The target was a peptidase C39 domain-containing protein from a Candidatus Parcubacteria bacterium.

Target sequence: MRLSHQINDYFCGPAVIVTVLGAFGIKTTQKKVAKLARTNKKIGTTTRGLVSALRSFGVEVNAGRRTLGDIRRAIQDGKAVIICYTEPHENVGHYAVALGFRGNNILLLSPDERGQAPVAMPQKEFLKRWKDPLFTHSRRWGAYVEFVK

Starting nanobody, numbered sequentially along its chain: QVQLVESGGGSVQAGGSLRLSCAASGNTYILAIMGWFRQGPGKEREGVASISPETGSTYYTDSVKGRFTISQDNAKNTIYLQMNSLKPEDTAMYFCAGQLMLLKLYLEAQPYNYWGRGTQVTVSS

This is the structural model for those sequences.
Amino acid sequence: MRLSHQINDYFCGPAVIVTVLGAFGIKTTQKKVAKLARTNKKIGTTTRGLVSALRSFGVEVNAGRRTLGDIRRAIQDGKAVIICYTEPHENVGHYAVALGFRGNNILLLSPDERGQAPVAMPQKEFLKRWKDPLFTHSRRWGAYVEFVK
Amino acid sequence: QVQLVESGGGSVQAGGSLRLSCAASGNTYILAIMGWFRQGPGKEREGVASISPETGSTYYTDSVKGRFTISQDNAKNTIYLQMNSLKPEDTAMYFCAGQLMLLKLYLEAQPYNYWGRGTQVTVSS
């Protein structure tokens, strides 16, 4: 399944949901997911809305505060991992899929990037950015997604 | 981005052997798993074998166990499928594929992000 690129500036949440569900063979659209997640122009997609939308498709979601070690273990255990961070170009809150670690970098699949290639970010920089700029309760937030048949 | 190119397909008689190769180019370090899929006439695409480049772990569909071997040469960014004791039912277009996420769906097509064009394998009786 391909990365679903966000259809507008506030649809990074719906885009990562469609991307993860597609990897499990569950087809949907960003517009349908946005309704389920209560995505809007002012705040985008809340972490609660993202989790609720995912669960409505019958996948298991475990979300909360994490460490880099937690993310590494979840990826190695075969879970899809969604993170929320402050992206470096406009310094706004953003969702991405954490794919793994290569050297000192974390690999992030971001729905605002053109193409299908992940973006590498130094782990120290990611730790500084692993928060929503508008809401402190989102510090080090990660959601683990599994499809339990 | 990643490009996958298969080679080594062809025609053989039943009982024969073929070796498929898949050369990966581009940002190959992003691939968590690589594998082989096949689609026979009038059939759905099915997973055949997969390998984790980092761990070397391998997975096979039951119908090919003991006959097919997946292997890798990480220096060349290439995986291979050694196919021995070929049967007419192995006739199919064989596709190389790679996936970005390390999911427990090793032989399911859905999580695979990159696909080659395929190479034809024909086994005659």

All structures and changes in binding described here were predictions, not measurements.

The first variant combined L102N and Q110G in the binder's CDR3. Leu102 had grazed the target's Ile75, Gln76, Gly78 and Lys79, and Gln110 had rested against target Gly25. Predicted binding was greatly reduced, and no reliable binding pose emerged. Lost hydrophobicity or a more flexible loop could have been responsible.

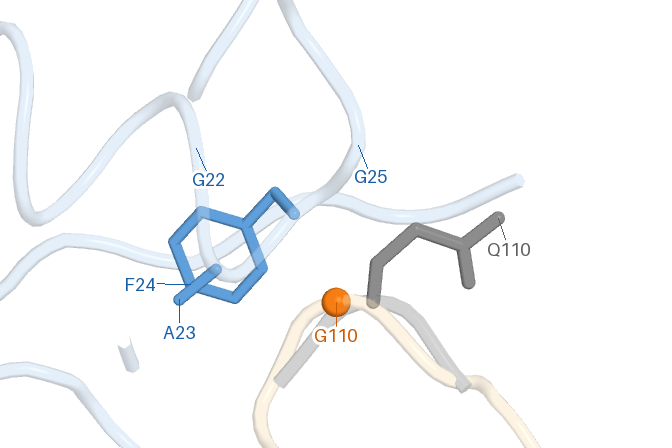
Q110G beside target Gly22 to Gly25, with the old side chain in gray, the new residue in orange and the target in blue. In every panel, a dashed line is a polar contact in that particular model; the text counts only contacts that most of the models share.

N113G and Y114K altered binder Asn113, which hydrogen-bonded to the backbone of target Met1, and Tyr114, which brushed target Gln116 and Ala117. The modelled interface deteriorated sharply. The nanobody could not be placed with confidence, possibly because glycine cannot supply a side-chain hydrogen bond, though the lysine may also have contributed.

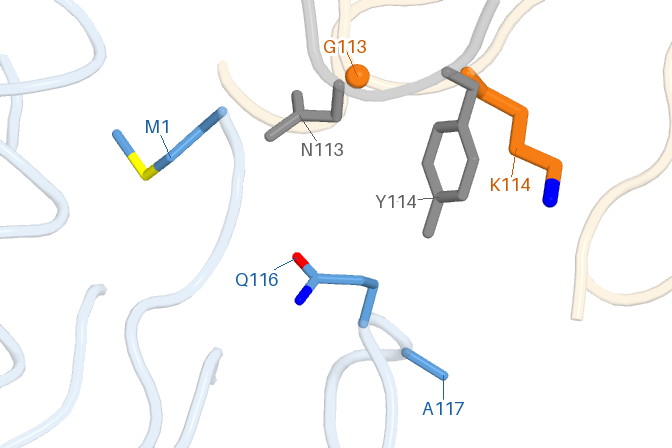
N113G and Y114K with target Met1, Gln116 and Ala117.

L105W enlarged a CDR3 leucine that lay against target Phe24. Predicted affinity decreased. The tryptophan still met Phe24 and also reached target Phe147 and Lys149, so wider contact was not enough. Its rigid ring may have fitted this hydrophobic patch less comfortably.

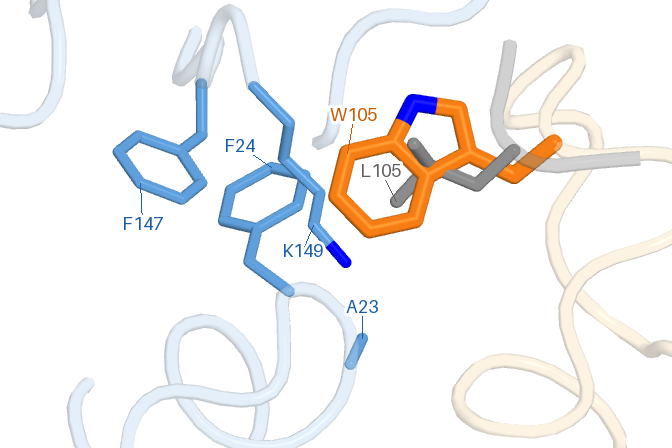
L105W with target Phe24, Phe147 and Lys149.

E108R and Q110E changed binder Glu108, which had no consistent target contact, and Gln110, which leaned on target Gly25. The modelled interaction got stronger, and this variant became the parent sequence. Glu110 kept the Gly25 contact and gained a backbone-to-backbone hydrogen bond with target Met1, while Arg108 found no regular partner. Rearranging the charges may have settled the loop, but neither substitution could be credited alone.

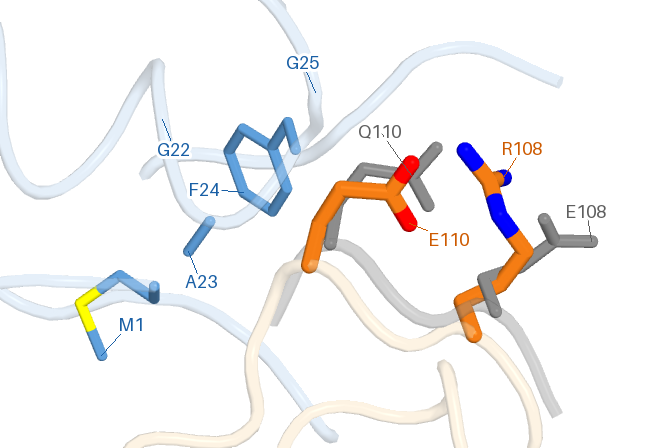
E108R and Q110E with target Met1 and Gly22 to Gly25.

Next came L102Y and L107F. Binder Leu102 now sat against target Ile75 and Gln76, whereas Leu107 had no lasting contact. Predicted binding was improved, and both substitutions were carried forward. Tyr102 touched the same residues and Phe107 remained unengaged, but binder Arg108 gained a hydrogen bond to the backbone of target Phe24 and a contact with target Phe147. The aromatic pair may have acted indirectly, by repositioning CDR3.

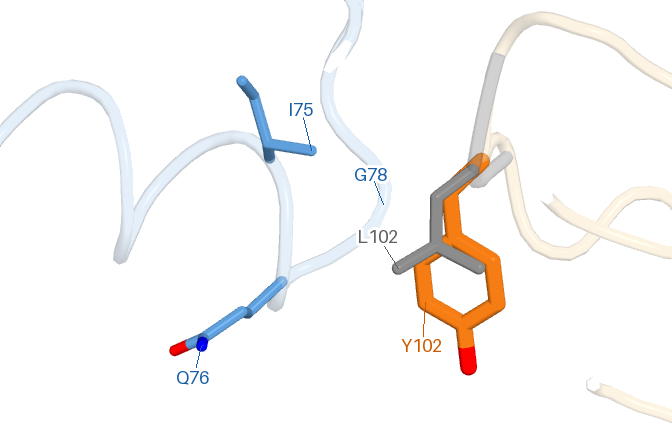
L102Y with target Ile75, Gln76 and Gly78.

M101V and K104G replaced binder Met101, nestled against target Val97 and Leu99, and Lys104, which lay along target Asp77 and Gly78. The pair was predicted to be severely damaging, and gave no dependable pose. Valine may have been too short for the hydrophobic strand surface, and glycine may have loosened the loop.

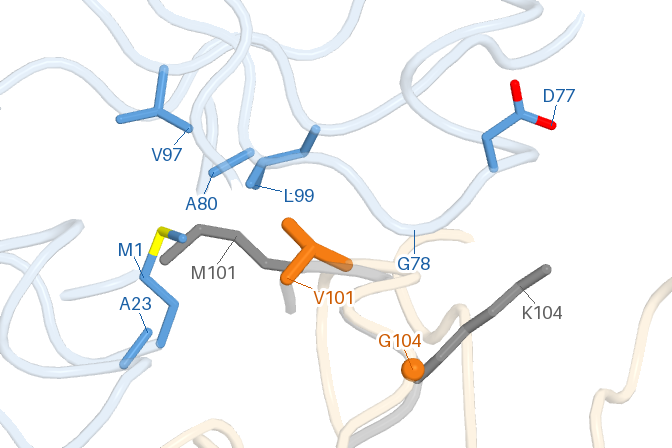
M101V and K104G with target Asp77, Gly78, Val97 and Leu99.

Q99A shortened a glutamine near the start of CDR3 that made no stable target contact. Predicted affinity increased, making this the new parent sequence. The alanine did not engage the target either, and binder Lys104 eased away from target Gly78, so the contacts did not explain the gain.

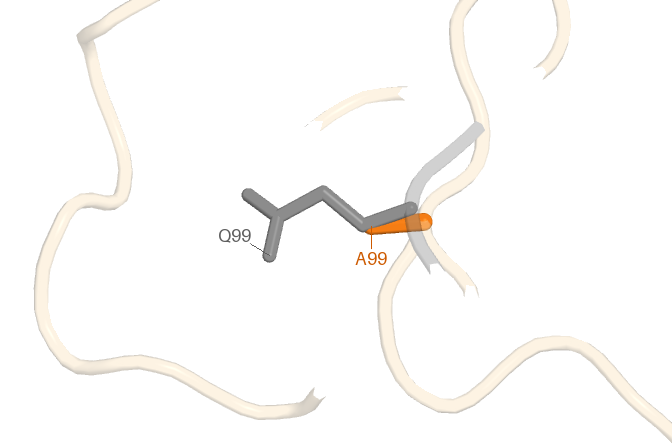
Q99A, with no target residue near enough to draw.

M101V was then paired with P111A. Binder Met101 had contacted target Met1, Val97 and Leu99, while Pro111 had only skimmed target Met1 and Ala23. The modelled interaction got much weaker. Again no trustworthy pose appeared, casting suspicion on the recurring valine without isolating it.

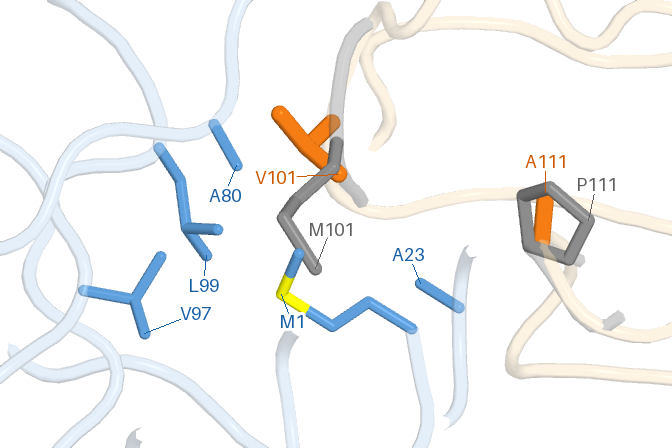
M101V and P111A with target Met1, Ala23, Val97 and Leu99.

In CDR1, I33T changed an isoleucine with no persistent target contact. Predicted binding was heavily reduced, and the binder's placement became uncertain. Direct contacts offered no explanation, although the isoleucine may have supported the binding loops from within the nanobody.

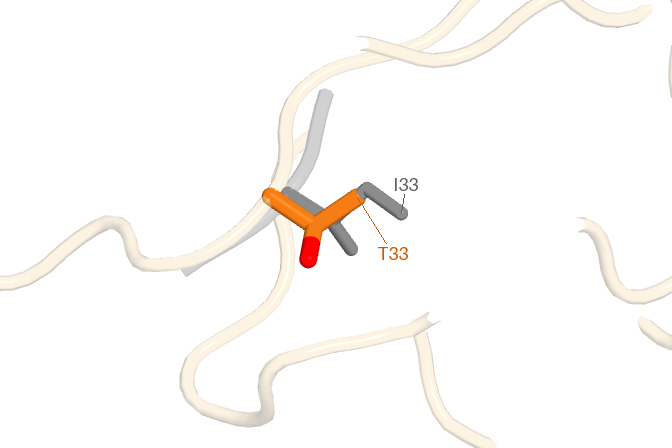
I33T, with no target residue within drawing distance.

Another variant joined L105W to E110Y. Binder Leu105 had touched target Phe24, and Glu110 had contacted target Gly25 and bonded to the target's Met1 backbone. The modelled interface deteriorated badly, leaving no well-defined pose. Tryptophan had already been unfavorable alone, and a bulky tyrosine may have added a disturbance of the backbone pairing.

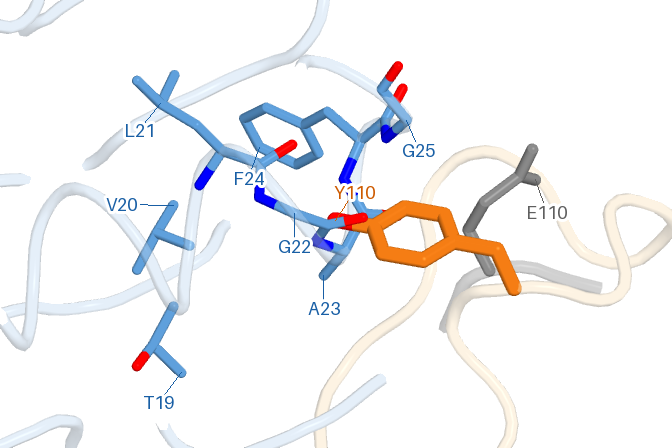
E110Y, overlaid on the parent's pose, with target Thr19 to Gly25.

K104G and A109P altered binder Lys104, by now only brushing target Asp77 and Gly78, and Ala109, which lacked a regular contact. Predicted affinity decreased. Gly104 grazed target Gly78, and Pro109 grazed target Met1. With contacts this faint, altered backbone flexibility seemed the likelier cause.

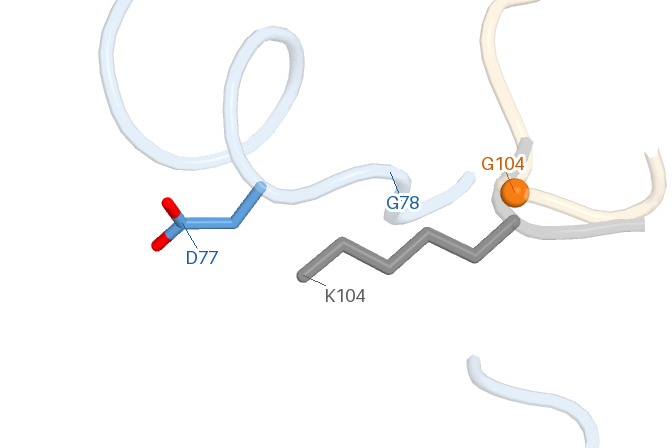
K104G with target Asp77 and Gly78.

M101V and K104G were tried together again, now on the parent sequence carrying Ala99. Binder Met101 had lain against target Met1, Val97 and Leu99, and Lys104 lightly against target Asp77 and Gly78. The modelled interaction got far weaker. Val101 kept target Met1 and Leu99 but missed Val97, and Gly104 only skimmed target Gly78. Binder Glu110 and Tyr112 lost their backbone bonds to target Met1, which paired with binder Pro111 instead. Methionine's length may therefore have helped keep the loop aligned.

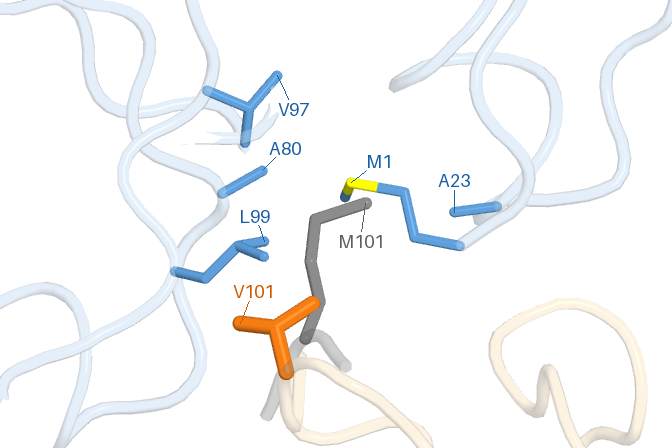
M101V with target Met1, Val97 and Leu99.

P53L and P111A removed a CDR2 proline without consistent target contact and the CDR3 proline that grazed target Met1 and Ala23. The combination was predicted to be highly damaging. Leu53 stayed unengaged and Ala111 kept the same light touches, leaving the loss unexplained by contacts.

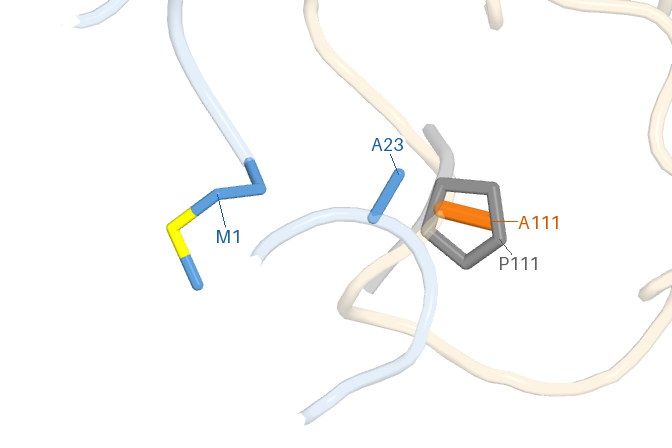
P111A with target Met1 and Ala23.

Y29K and Y112D put charges in place of binder Tyr29, which lay against target Arg102 and bonded to it through the backbone, and Tyr112, whose backbone paired with that of target Met1. Predicted affinity decreased steeply, and no credible pose was found. Although those bonds did not require tyrosine, the rings may have positioned them, and lysine may have been repelled by the arginine.

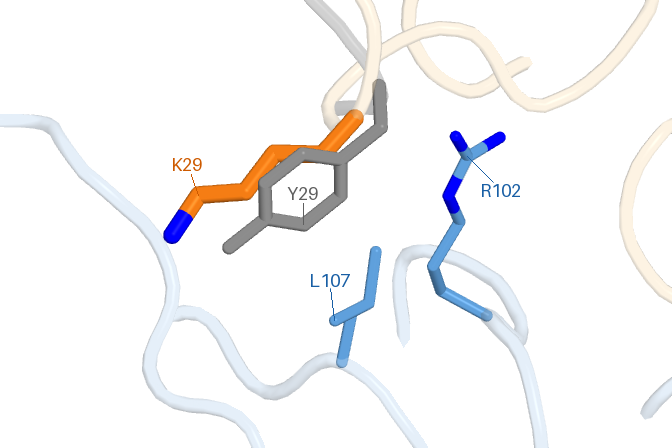
Y29K with target Arg102 and Leu107.

Y102G and Y112W changed binder Tyr102, then resting on target Gln76 and Gly78, and Tyr112, a backbone partner of target Met1. The modelled interface deteriorated greatly. The complex had no convincing arrangement, perhaps because glycine gave up packing or tryptophan crowded the backbone pairing.

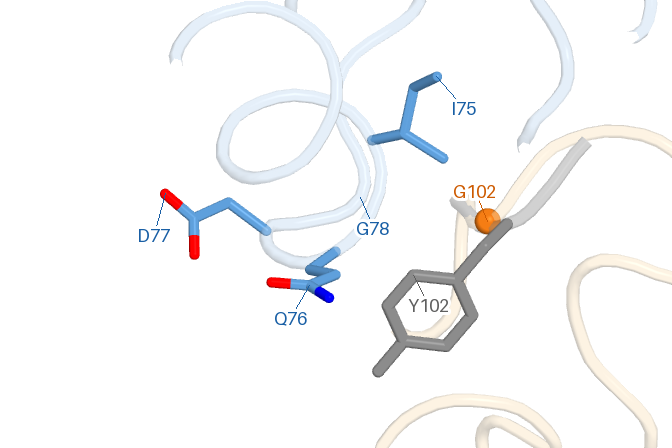
Y102G with target Ile75 to Gly78.

P111A was also made alone, at the binder proline that lightly touched target Met1 and Ala23. Predicted binding was essentially unchanged, and the parent sequence was retained. Ala111 grazed only Ala23. Binder Tyr102 gained contact with target Ile75, and binder Lys104 met target Gly78 and bonded to the target's Gln76 backbone, while binder Met101 lost target Leu99. These shifts apparently balanced out, which suggested that P53L and M101V had driven the losses in their pairings with P111A.

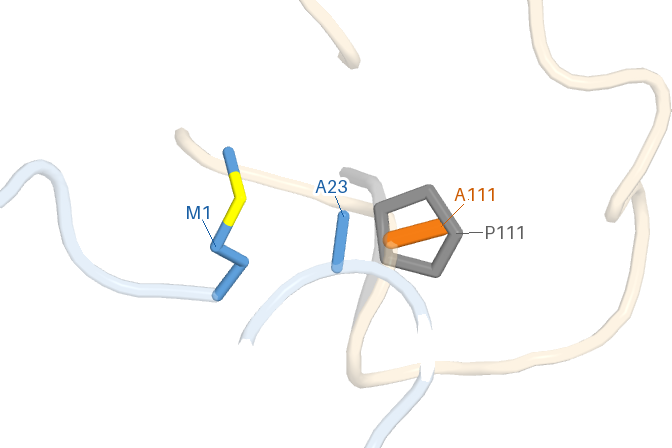
P111A beside target Met1 and Ala23.

Y29D and L103I replaced binder Tyr29, the partner of target Arg102, and Leu103, seated against target Phe24 and Ala80. Predicted binding was sharply reduced. Both new residues kept those contacts, but binder Arg108 lost its bond to the target's Phe24 backbone. Isoleucine's different branching may have shifted CDR3, or aspartate may have been a poor replacement for a ring despite its complementary charge.

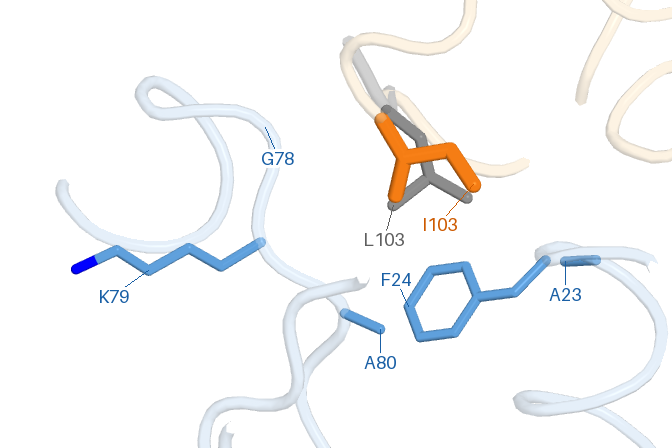
L103I with target Phe24 and Ala80.

L31E and L100F changed binder Leu31, which brushed target Arg102, and Leu100, which fitted against target Leu99, Leu109 and Pro118. The modelled interaction got much weaker. Glu31 had no stable contact, while Phe100 kept the leucine's partners and added target Ala117. Binder Lys104 gained packing against target Gly78, but binder Arg108 again lost its bond to target Phe24. The larger ring may have displaced the loop, though the new CDR1 charge could also have mattered.

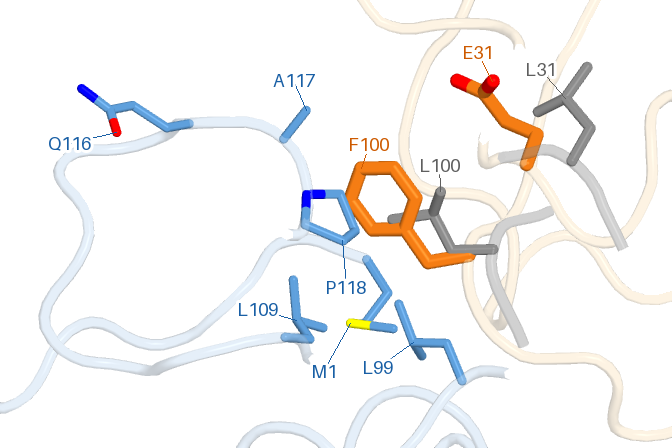
L100F and L31E with target Leu99, Leu109, Ala117 and Pro118.

The best design overall carried Q99A, L102Y, L107F, E108R and Q110E. Its interface was modelled with confidence, and its predicted binding was greatly improved over the start.

Final sequence: QVQLVESGGGSVQAGGSLRLSCAASGNTYILAIMGWFRQGPGKEREGVASISPETGSTYYTDSVKGRFTISQDNAKNTIYLQMNSLKPEDTAMYFCAGALMYLKLYFRAEPYNYWGRGTQVTVSS

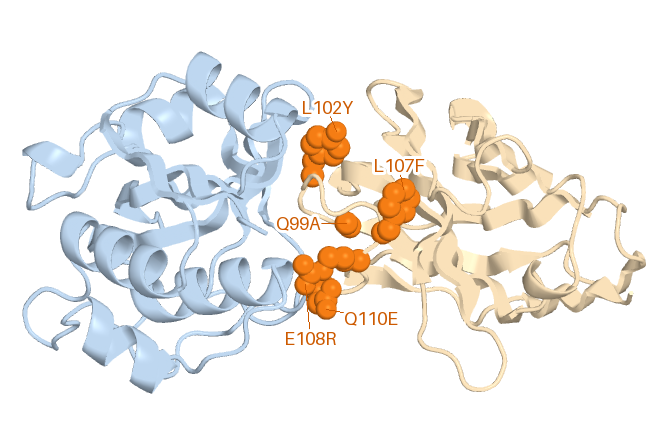
The final complex, with the target pale blue, the binder pale orange and the substituted side chains as orange spheres.

For this target, the predictions favored a hydrophobic CDR3 with closely fitted side chains: Leu100 against target Leu99, Leu109 and Pro118; a long, flexible Met101 reaching target Val97; and Leu103 and Leu105 around target Phe24. An aromatic Tyr102 was accommodated beside target Gln76. Hydrogen bonds to the target's backbone completed the loop's hold, from binder Arg108 to Phe24 and from binder Glu110, Tyr112 and Asn113 to Met1. In CDR1, Tyr29 met target Arg102, and Ile30 covered target Leu107 and Pro118.

Away from direct contact, the predictions favored a small Ala99 in the binder and keeping Ile33 and probably Pro53, while position 111 tolerated alanine. They disfavored tryptophan at 105 and, with less certainty because the substitutions came in pairs, valine at 101, reshaped side chains at 100 or 103, new CDR3 glycines and replacements for Tyr29 or Tyr112. Preserving the loop's shape and backbone hydrogen bonds appeared to matter more than touching additional target residues.